The target is a sulfur transfer protein involved in thiamine biosynthesis, from Methanolobus.

Target sequence: MTITLDIELINSDLSNKKLTVPVDTTYENVLDILGINQETVLLLKDKKAVPIDGIAVPGNLTIMCIASQG

Starting minibinder: SPRVQEFIRQFEAVKRNIQALLKEIAELMSPEEAREIAKQIRDVLNYRDRRFTEMVANTKVSLAEQEAKLEQYVNEAQELLDSGKQILAEYLNQ

In silico complex, binder last:
Amino acid sequence: MTITLDIELINSDLSNKKLTVPVDTTYENVLDILGINQETVLLLKDKKAVPIDGIAVPGNLTIMCIASQG
Amino acid sequence: SPRVQEFIRQFEAVKRNIQALLKEIAELMSPEEAREIAKQIRDVLNYRDRRFTEMVANTKVSLAEQEAKLEQYVNEAQELLDSGKQILAEYLNQ
């Protein structure tokens, strides 16, 4: 089974993405798939921070890119 | 360099403001929500603080490159502060 995330990237050169991942995928796994260092972003759903080690829920996810990875 | 010293002062000021914001978050948000957003803000700040400190000590790049990177890091820390304030403001407005 899979879930779909509608990912909004803020302050990034990357365009918004639709990502399909297995059920029980964590937000940390999502960031790894996207190649994003979790220490450089704030991760929000419905304007609230989500646990990075939490299991992803289908729907919108906002990734605020605060620090460059360089 | 006078510009490097200016960026050091600016970065320290932003760090103090972020620490003040973290205190407000702990006092004003529910414990569960406060814990998670504070963890994320601290992680981003610590990452950038390490990079800032390394760049101040870097002897292998030109002064111009050093100054540009330090300015970038100050701007990123300010953006973190502004984003954190917006998150708190939205929480309080619901």
């Amino acid at each position: 089974m899979t879930i779909t995330l509608d990912i909004e990237l803020i302050n990034s050169d990357l365009s918004n993405k639709k990502l399909t991942v297995p059920v029980d995928t964590t937000y940390e796994n999502v960031l790894d798939i996207l190649g994003i260092n979790q220490e450089t972003v704030l991760l929000l759903k419905d304007k609230k921070a989500v646990p990075i080690d939490g299991i992803a829920v289908p729907g919108n996810l906002t990734i605020m890119c605060i620090a460059s990875q360089g | 360099s006078p510009r490097v010293q200016e960026f050091i002062r600016q970065f320290e000021a932003v760090k103090r403001n972020i620490q003040a914001l973290l205190k407000e978050i702990a006092e004003l948000m529910s414990p569960e929500e406060a814990r998670e957003i504070a963890k994320q803000i601290r992680d981003v700040l610590n990452y950038r603080d390490r990079r800032f400190t390394e760049m101040v000590a870097n002897t292998k790049v030109s002064l111009a490159e050093q100054e540009a990177k330090l300015e970038q890091y100050v701007n990123e820390a300010q953006e973190l502060l502004d984003s954190g304030k917006q998150i708190l403001a939205e929480y309080l407005n619901q």

All structures and binding outcomes here come from computed models of the complex, and none has been measured.

## Mutant 1: position 44

Changing V to T at position 44 of the binder gives a much poorer predicted binder. In the parent sequence, V44 sits on helix 2 against the target's T40 and I66, while the mutant cannot be placed reliably on the target. Threonine is about the size of valine, so the likely problem is a hydroxyl where the site prefers a methyl.

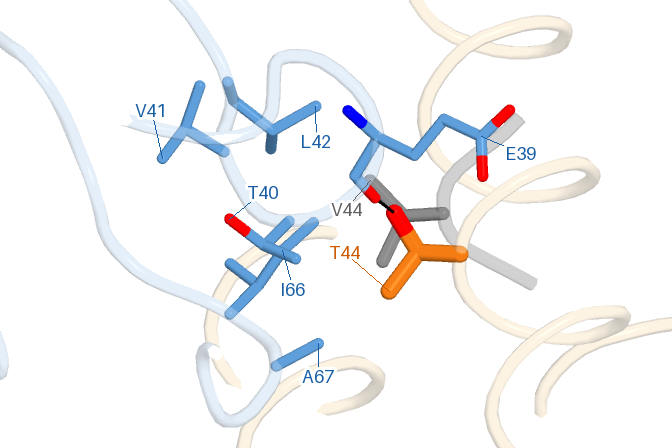
V to T at position 44, with the old side chain gray, the new one orange and target residues, including T40 and I66, blue. Here and below, any dashes link polar atoms that lie close in one sampled model; only those that persist from model to model count as bonds in the text.

## Mutant 2: position 41

I to Q at position 41 is predicted to impair binding severely. I41, on helix 2, only grazes the target's L42, yet glutamine leaves no dependable binding mode. So light a contact does not explain the loss, though the isoleucine may support the binder's own hydrophobic packing.

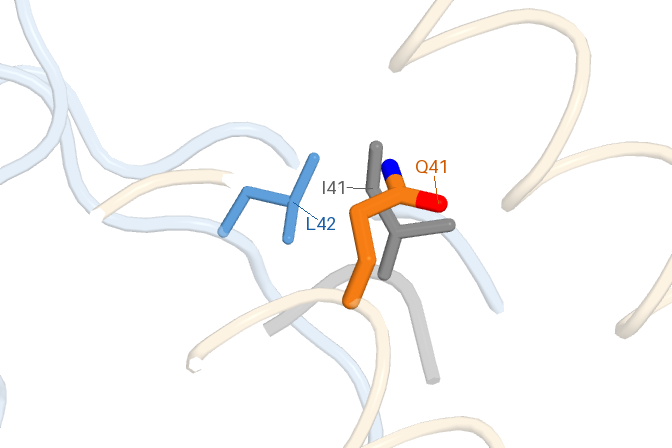
I to Q at position 41, beside target L42.

## Mutant 3: position 47

With Y to L at position 47, the design is a far poorer predicted binder. This helix 2 tyrosine lies against target E39 and T40 and hydrogen bonds to the backbone of Q69. Leucine is shorter and has no polar group, which may be why the mutant finds no convincing fit.

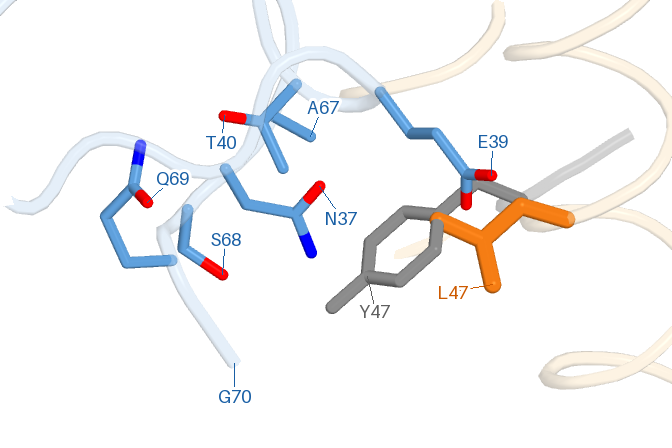
Y to L at position 47, near target E39, T40 and Q69.

## Mutant 4: positions 44 and 48

Combining V to R at position 44 with R to L at position 48 is predicted to impair binding. The first puts a long, charged side chain where valine meets target T40 and I66, and the second removes a neighbor that hydrogen bonds to target S68. The modelled complex is too uncertain to show which matters more.

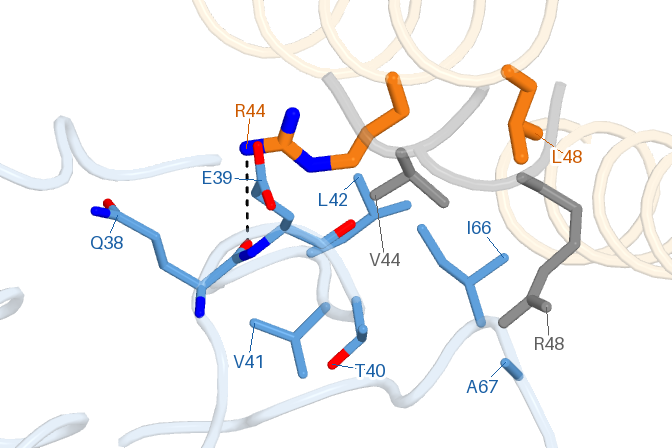
V to R at position 44 and R to L at position 48, near target T40, I66 and A67.

## Mutant 5: positions 36, 37 and 83

E to P at position 36, I to W at position 37 and S to D at position 83 together make a poorer predicted binder, with no reliable placement. On helix 2 of the parent sequence, E36 covers target A49, V50 and P51, and I37 meets A49. On helix 3, S83 brushes target L42, M64 and I66. A proline within a helix, a bulky ring and a charge beside hydrophobic residues are all plausible causes.

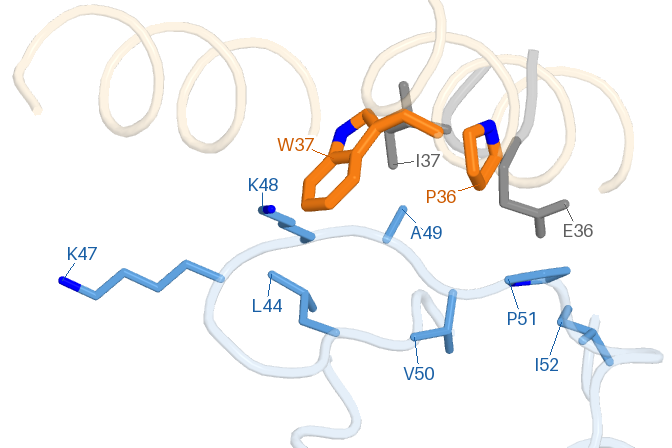
I to W at position 37 and E to P at position 36, by target A49, V50 and P51.

## Mutant 6: positions 33, 40 and 90

This mutant carries E to W at position 33, Q to H at position 40 and E to D at position 90, and it is a much poorer predicted binder. It gives up the salt bridge from E33 to target K48, along with the Q40 amide that hydrogen bonds to the target backbone at L43 and V50. E90 makes only glancing contact with target K47. Without a trustworthy model of the complex, the three effects cannot be separated.

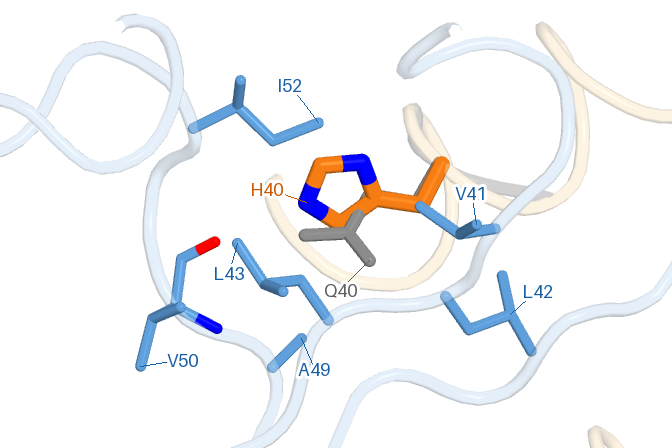
Q to H at position 40, overlaid on the parent sequence's pose, with target L43, V50 and I52.

## Mutant 7: position 72

Q to D at position 72 leaves predicted binding about the same. Q72 on helix 3 hydrogen bonds to target S68, whereas the shorter aspartate makes no lasting contact. Elsewhere, the binder's Q40 gains packing against target L43. The bond to S68 seems dispensable, but the change is not kept.

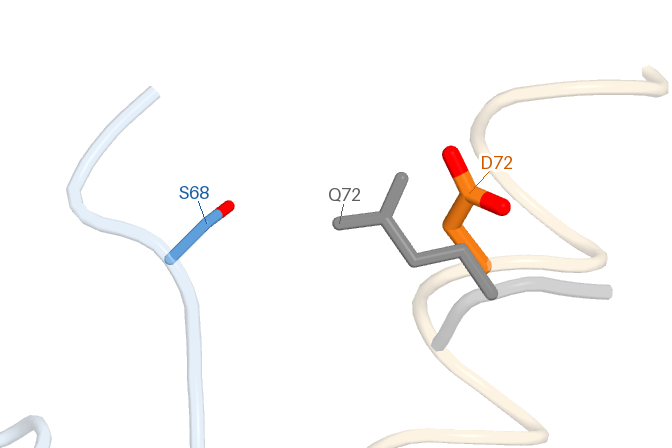
Q to D at position 72, next to target S68.

## Mutant 8: position 40

On its own, Q to V at position 40 is predicted to impair binding sharply. Q40 reaches from helix 2 to the target backbone at L43 and V50 and also rests against I52. Valine's side chain cannot make those hydrogen bonds, and the mutant has no well-defined docking, suggesting that they help hold the helix in register.

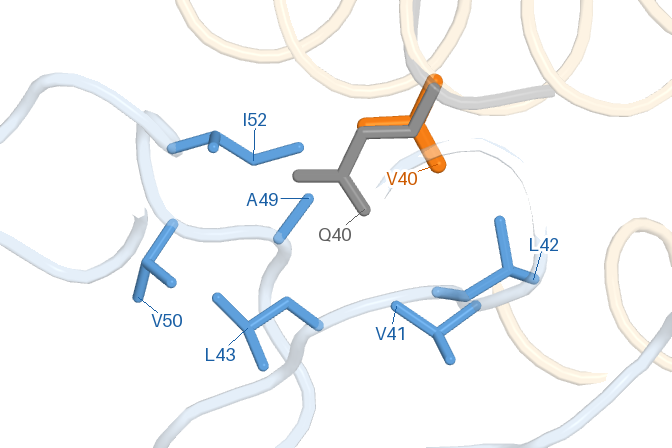
Q to V at position 40, overlaid on the parent sequence's pose, near target L43, V50 and I52.

## Mutant 9: position 41

I to K at position 41 yields a far poorer predicted binder, whose position on the target is uncertain. As with glutamine, losing a faint contact with target L42 hardly accounts for it. Both results suggest that this position needs to stay hydrophobic.

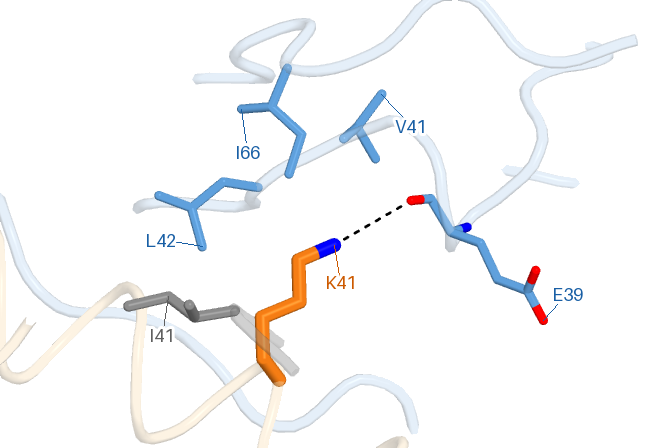
I to K at position 41, with target L42 and I66.

## Mutant 10: positions 37, 43 and 44

Together, I to W at position 37, D to I at position 43 and V to H at position 44 are predicted to impair binding. Rings replace the compact side chains that meet target A49, T40 and I66, while D43 has only a slight contact with target E39 to lose. Crowding is a reasonable guess, but there is no reliable complex to confirm it.

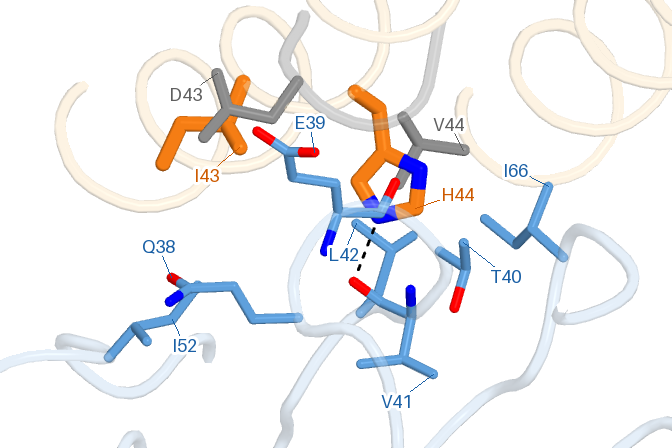
V to H at position 44 and D to I at position 43, near target E39, T40 and I66.

## Mutant 11: position 40

Changing Q to W at position 40 makes a much poorer predicted binder, with no settled binding mode. Tryptophan offers plenty of surface but cannot both donate and accept hydrogen bonds as an amide does. Taken with valine, it suggests that the target backbone at L43 and V50 needs a well-matched polar partner.

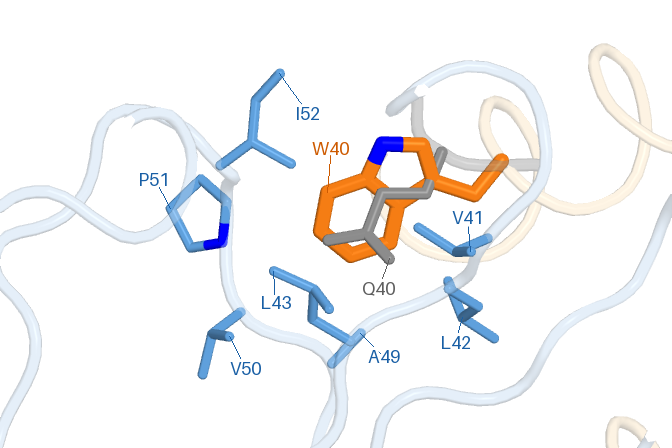
Q to W at position 40, among target L43, V50 and I52.

## Mutant 12: position 43

D to E at position 43 makes little difference to predicted binding. The aspartate on helix 2 skims target E39, and the longer glutamate also reaches Q38 and I52, all only lightly. The charge stays negative beside an acidic target residue. The starting design remains the parent sequence.

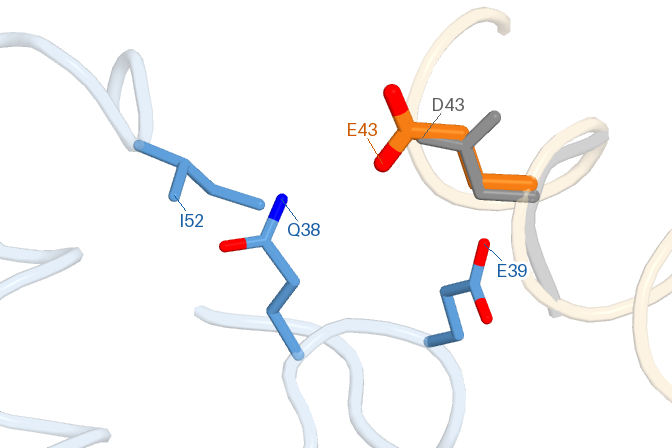
D to E at position 43, near target Q38, E39 and I52.

## Mutant 13: position 43

D to R at position 43 gives a much better predicted binder. Arginine lies against target E39, which aspartate only skims, and the binder's Q40 adds packing with target L43. Since a longer acid does not help, the gain probably comes from placing a positive charge near E39, along with the closer contact. This mutant becomes the parent sequence.

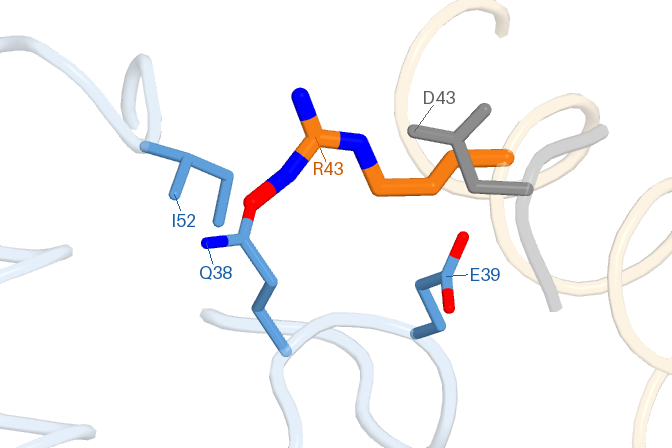
D to R at position 43, near target Q38, E39 and I52.

## Mutant 14: position 36

E to I at position 36 is predicted to improve binding. In the current parent sequence, E36 contacts target A49 and P51, and isoleucine takes in V50 as well. The binder's Q40 and E90 also gain packing with target L42 and K47, respectively. A hydrophobic side chain likely suits this nonpolar loop better than a carboxylate does, and the change is carried forward.

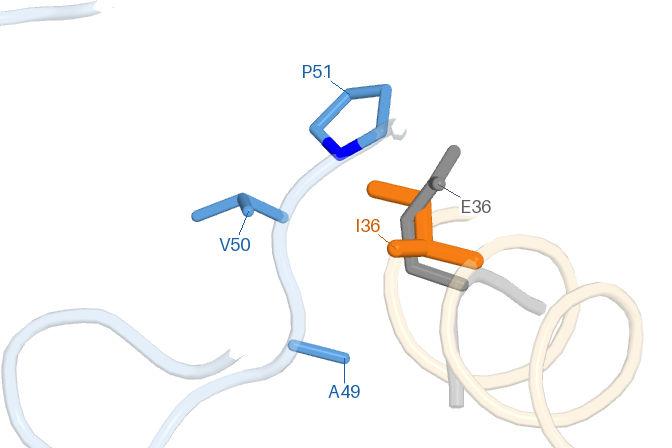
E to I at position 36, with target A49, V50 and P51.

## Mutant 15: positions 37 and 90

Pairing I to L at position 37 with E to D at position 90 produces a better predicted binder. L37 keeps the contact with target A49, while D90 on helix 3 stays against target K47 but loses the salt bridge that E90 makes in the parent sequence. These contacts do not explain the gain, and neither change is tested alone. Both are kept.

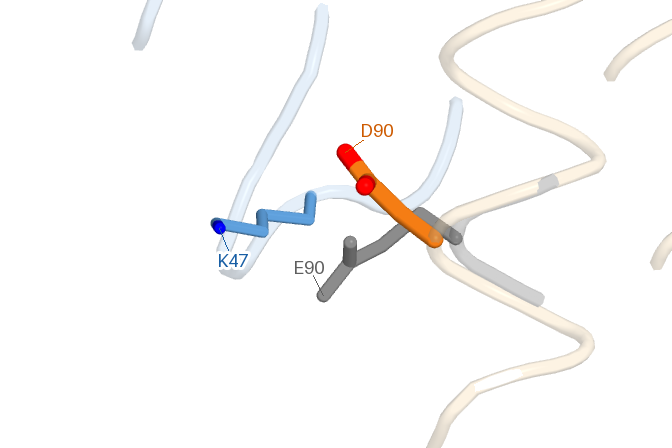
E to D at position 90, beside target K47.

## Mutant 16: positions 13, 47 and 79

A to S at position 13, Y to R at position 47 and E to L at position 79 are jointly predicted to improve binding. Position 13, on helix 1, has no consistent target contact either way. R47 gives up tyrosine's packing with target T40 but stays against E39 and forms a salt bridge to it, which the leucine tried earlier cannot do. On helix 3, L79 settles onto target I66, which glutamate hardly reaches, and the binder's I87 picks up target M64.

Charge pairing and hydrophobic coverage could both contribute, so no single change gets the credit. All three enter the parent sequence.

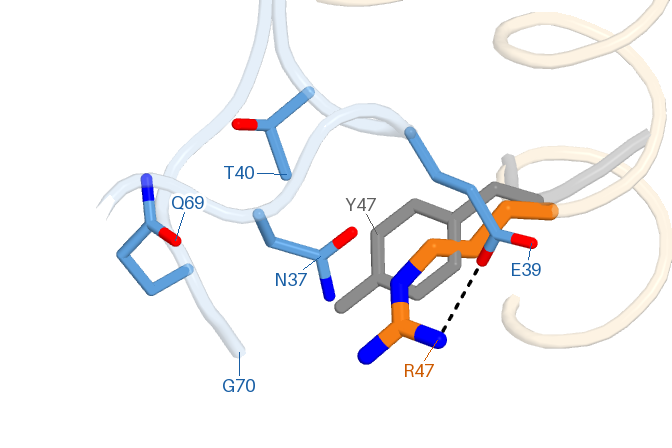
Y to R at position 47, near target E39, T40 and Q69.

## Mutant 17: position 48

With R to L at position 48, predicted binding is essentially unchanged. R48 now rests against target A67, which leucine only brushes. The binder's R47 gains packing with target T40 and hydrogen bonds to the backbone of S68 and Q69, while its I87 loses target M64. These shifts may cancel out, and the change is not kept.

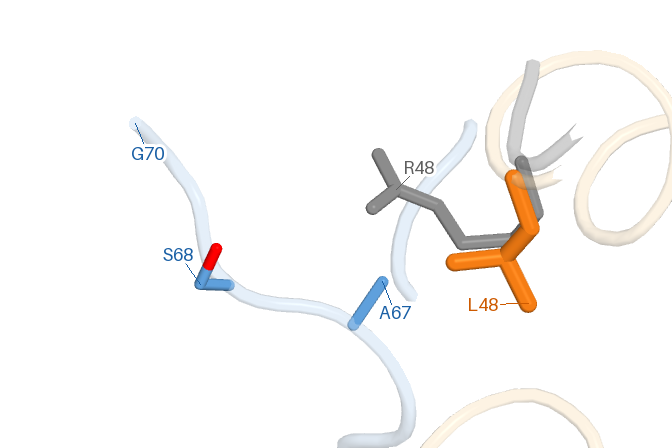
R to L at position 48, with target A67, S68 and G70.

## What the target favors

Mutant 16 is the best design overall and a far better predicted binder than the start, with a confidently modelled interface. It differs from the start by carrying S13, I36, L37, R43, R47, L79 and D90.

Final sequence: SPRVQEFIRQFESVKRNIQALLKEIAELMSPEEARILAKQIRRVLNRRDRRFTEMVANTKVSLAEQEAKLEQYVNEAQLLLDSGKQILADYLNQ

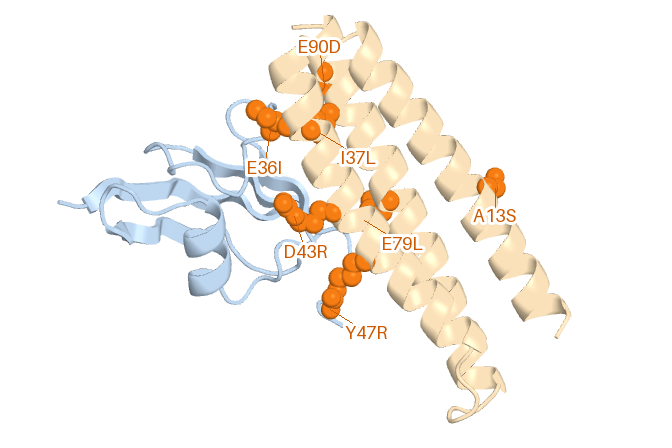
The final complex, with the target pale blue, the binder pale orange and side chains that differ from the start as orange spheres.

The predictions favor an interface built on binder helix 2. They call for glutamine at position 40 to hydrogen bond with the target backbone at L43 and V50, a hydrophobic residue at 41, and a compact nonpolar one at 44 against target I66. Around target E39 they favor positive charge, most clearly arginine at binder position 43, with R47 and R50 supplying salt bridges. Aliphatic side chains at binder positions 36 and 37 suit the target loop from A49 to P51.

On helix 3, the best model places L79, L80 and I87 over target I66, L42, L44 and M64, although none of these is tested alone. Binder positions 48 and 72 tolerate the single changes tried.

The predictions argue against replacing Q40, putting polar or charged residues at 41 or 44, and using leucine at 47. They also favor moving away from an acid at 43. Proline at 36 and tryptophan at 37 deserve caution too, though they appear only alongside other changes.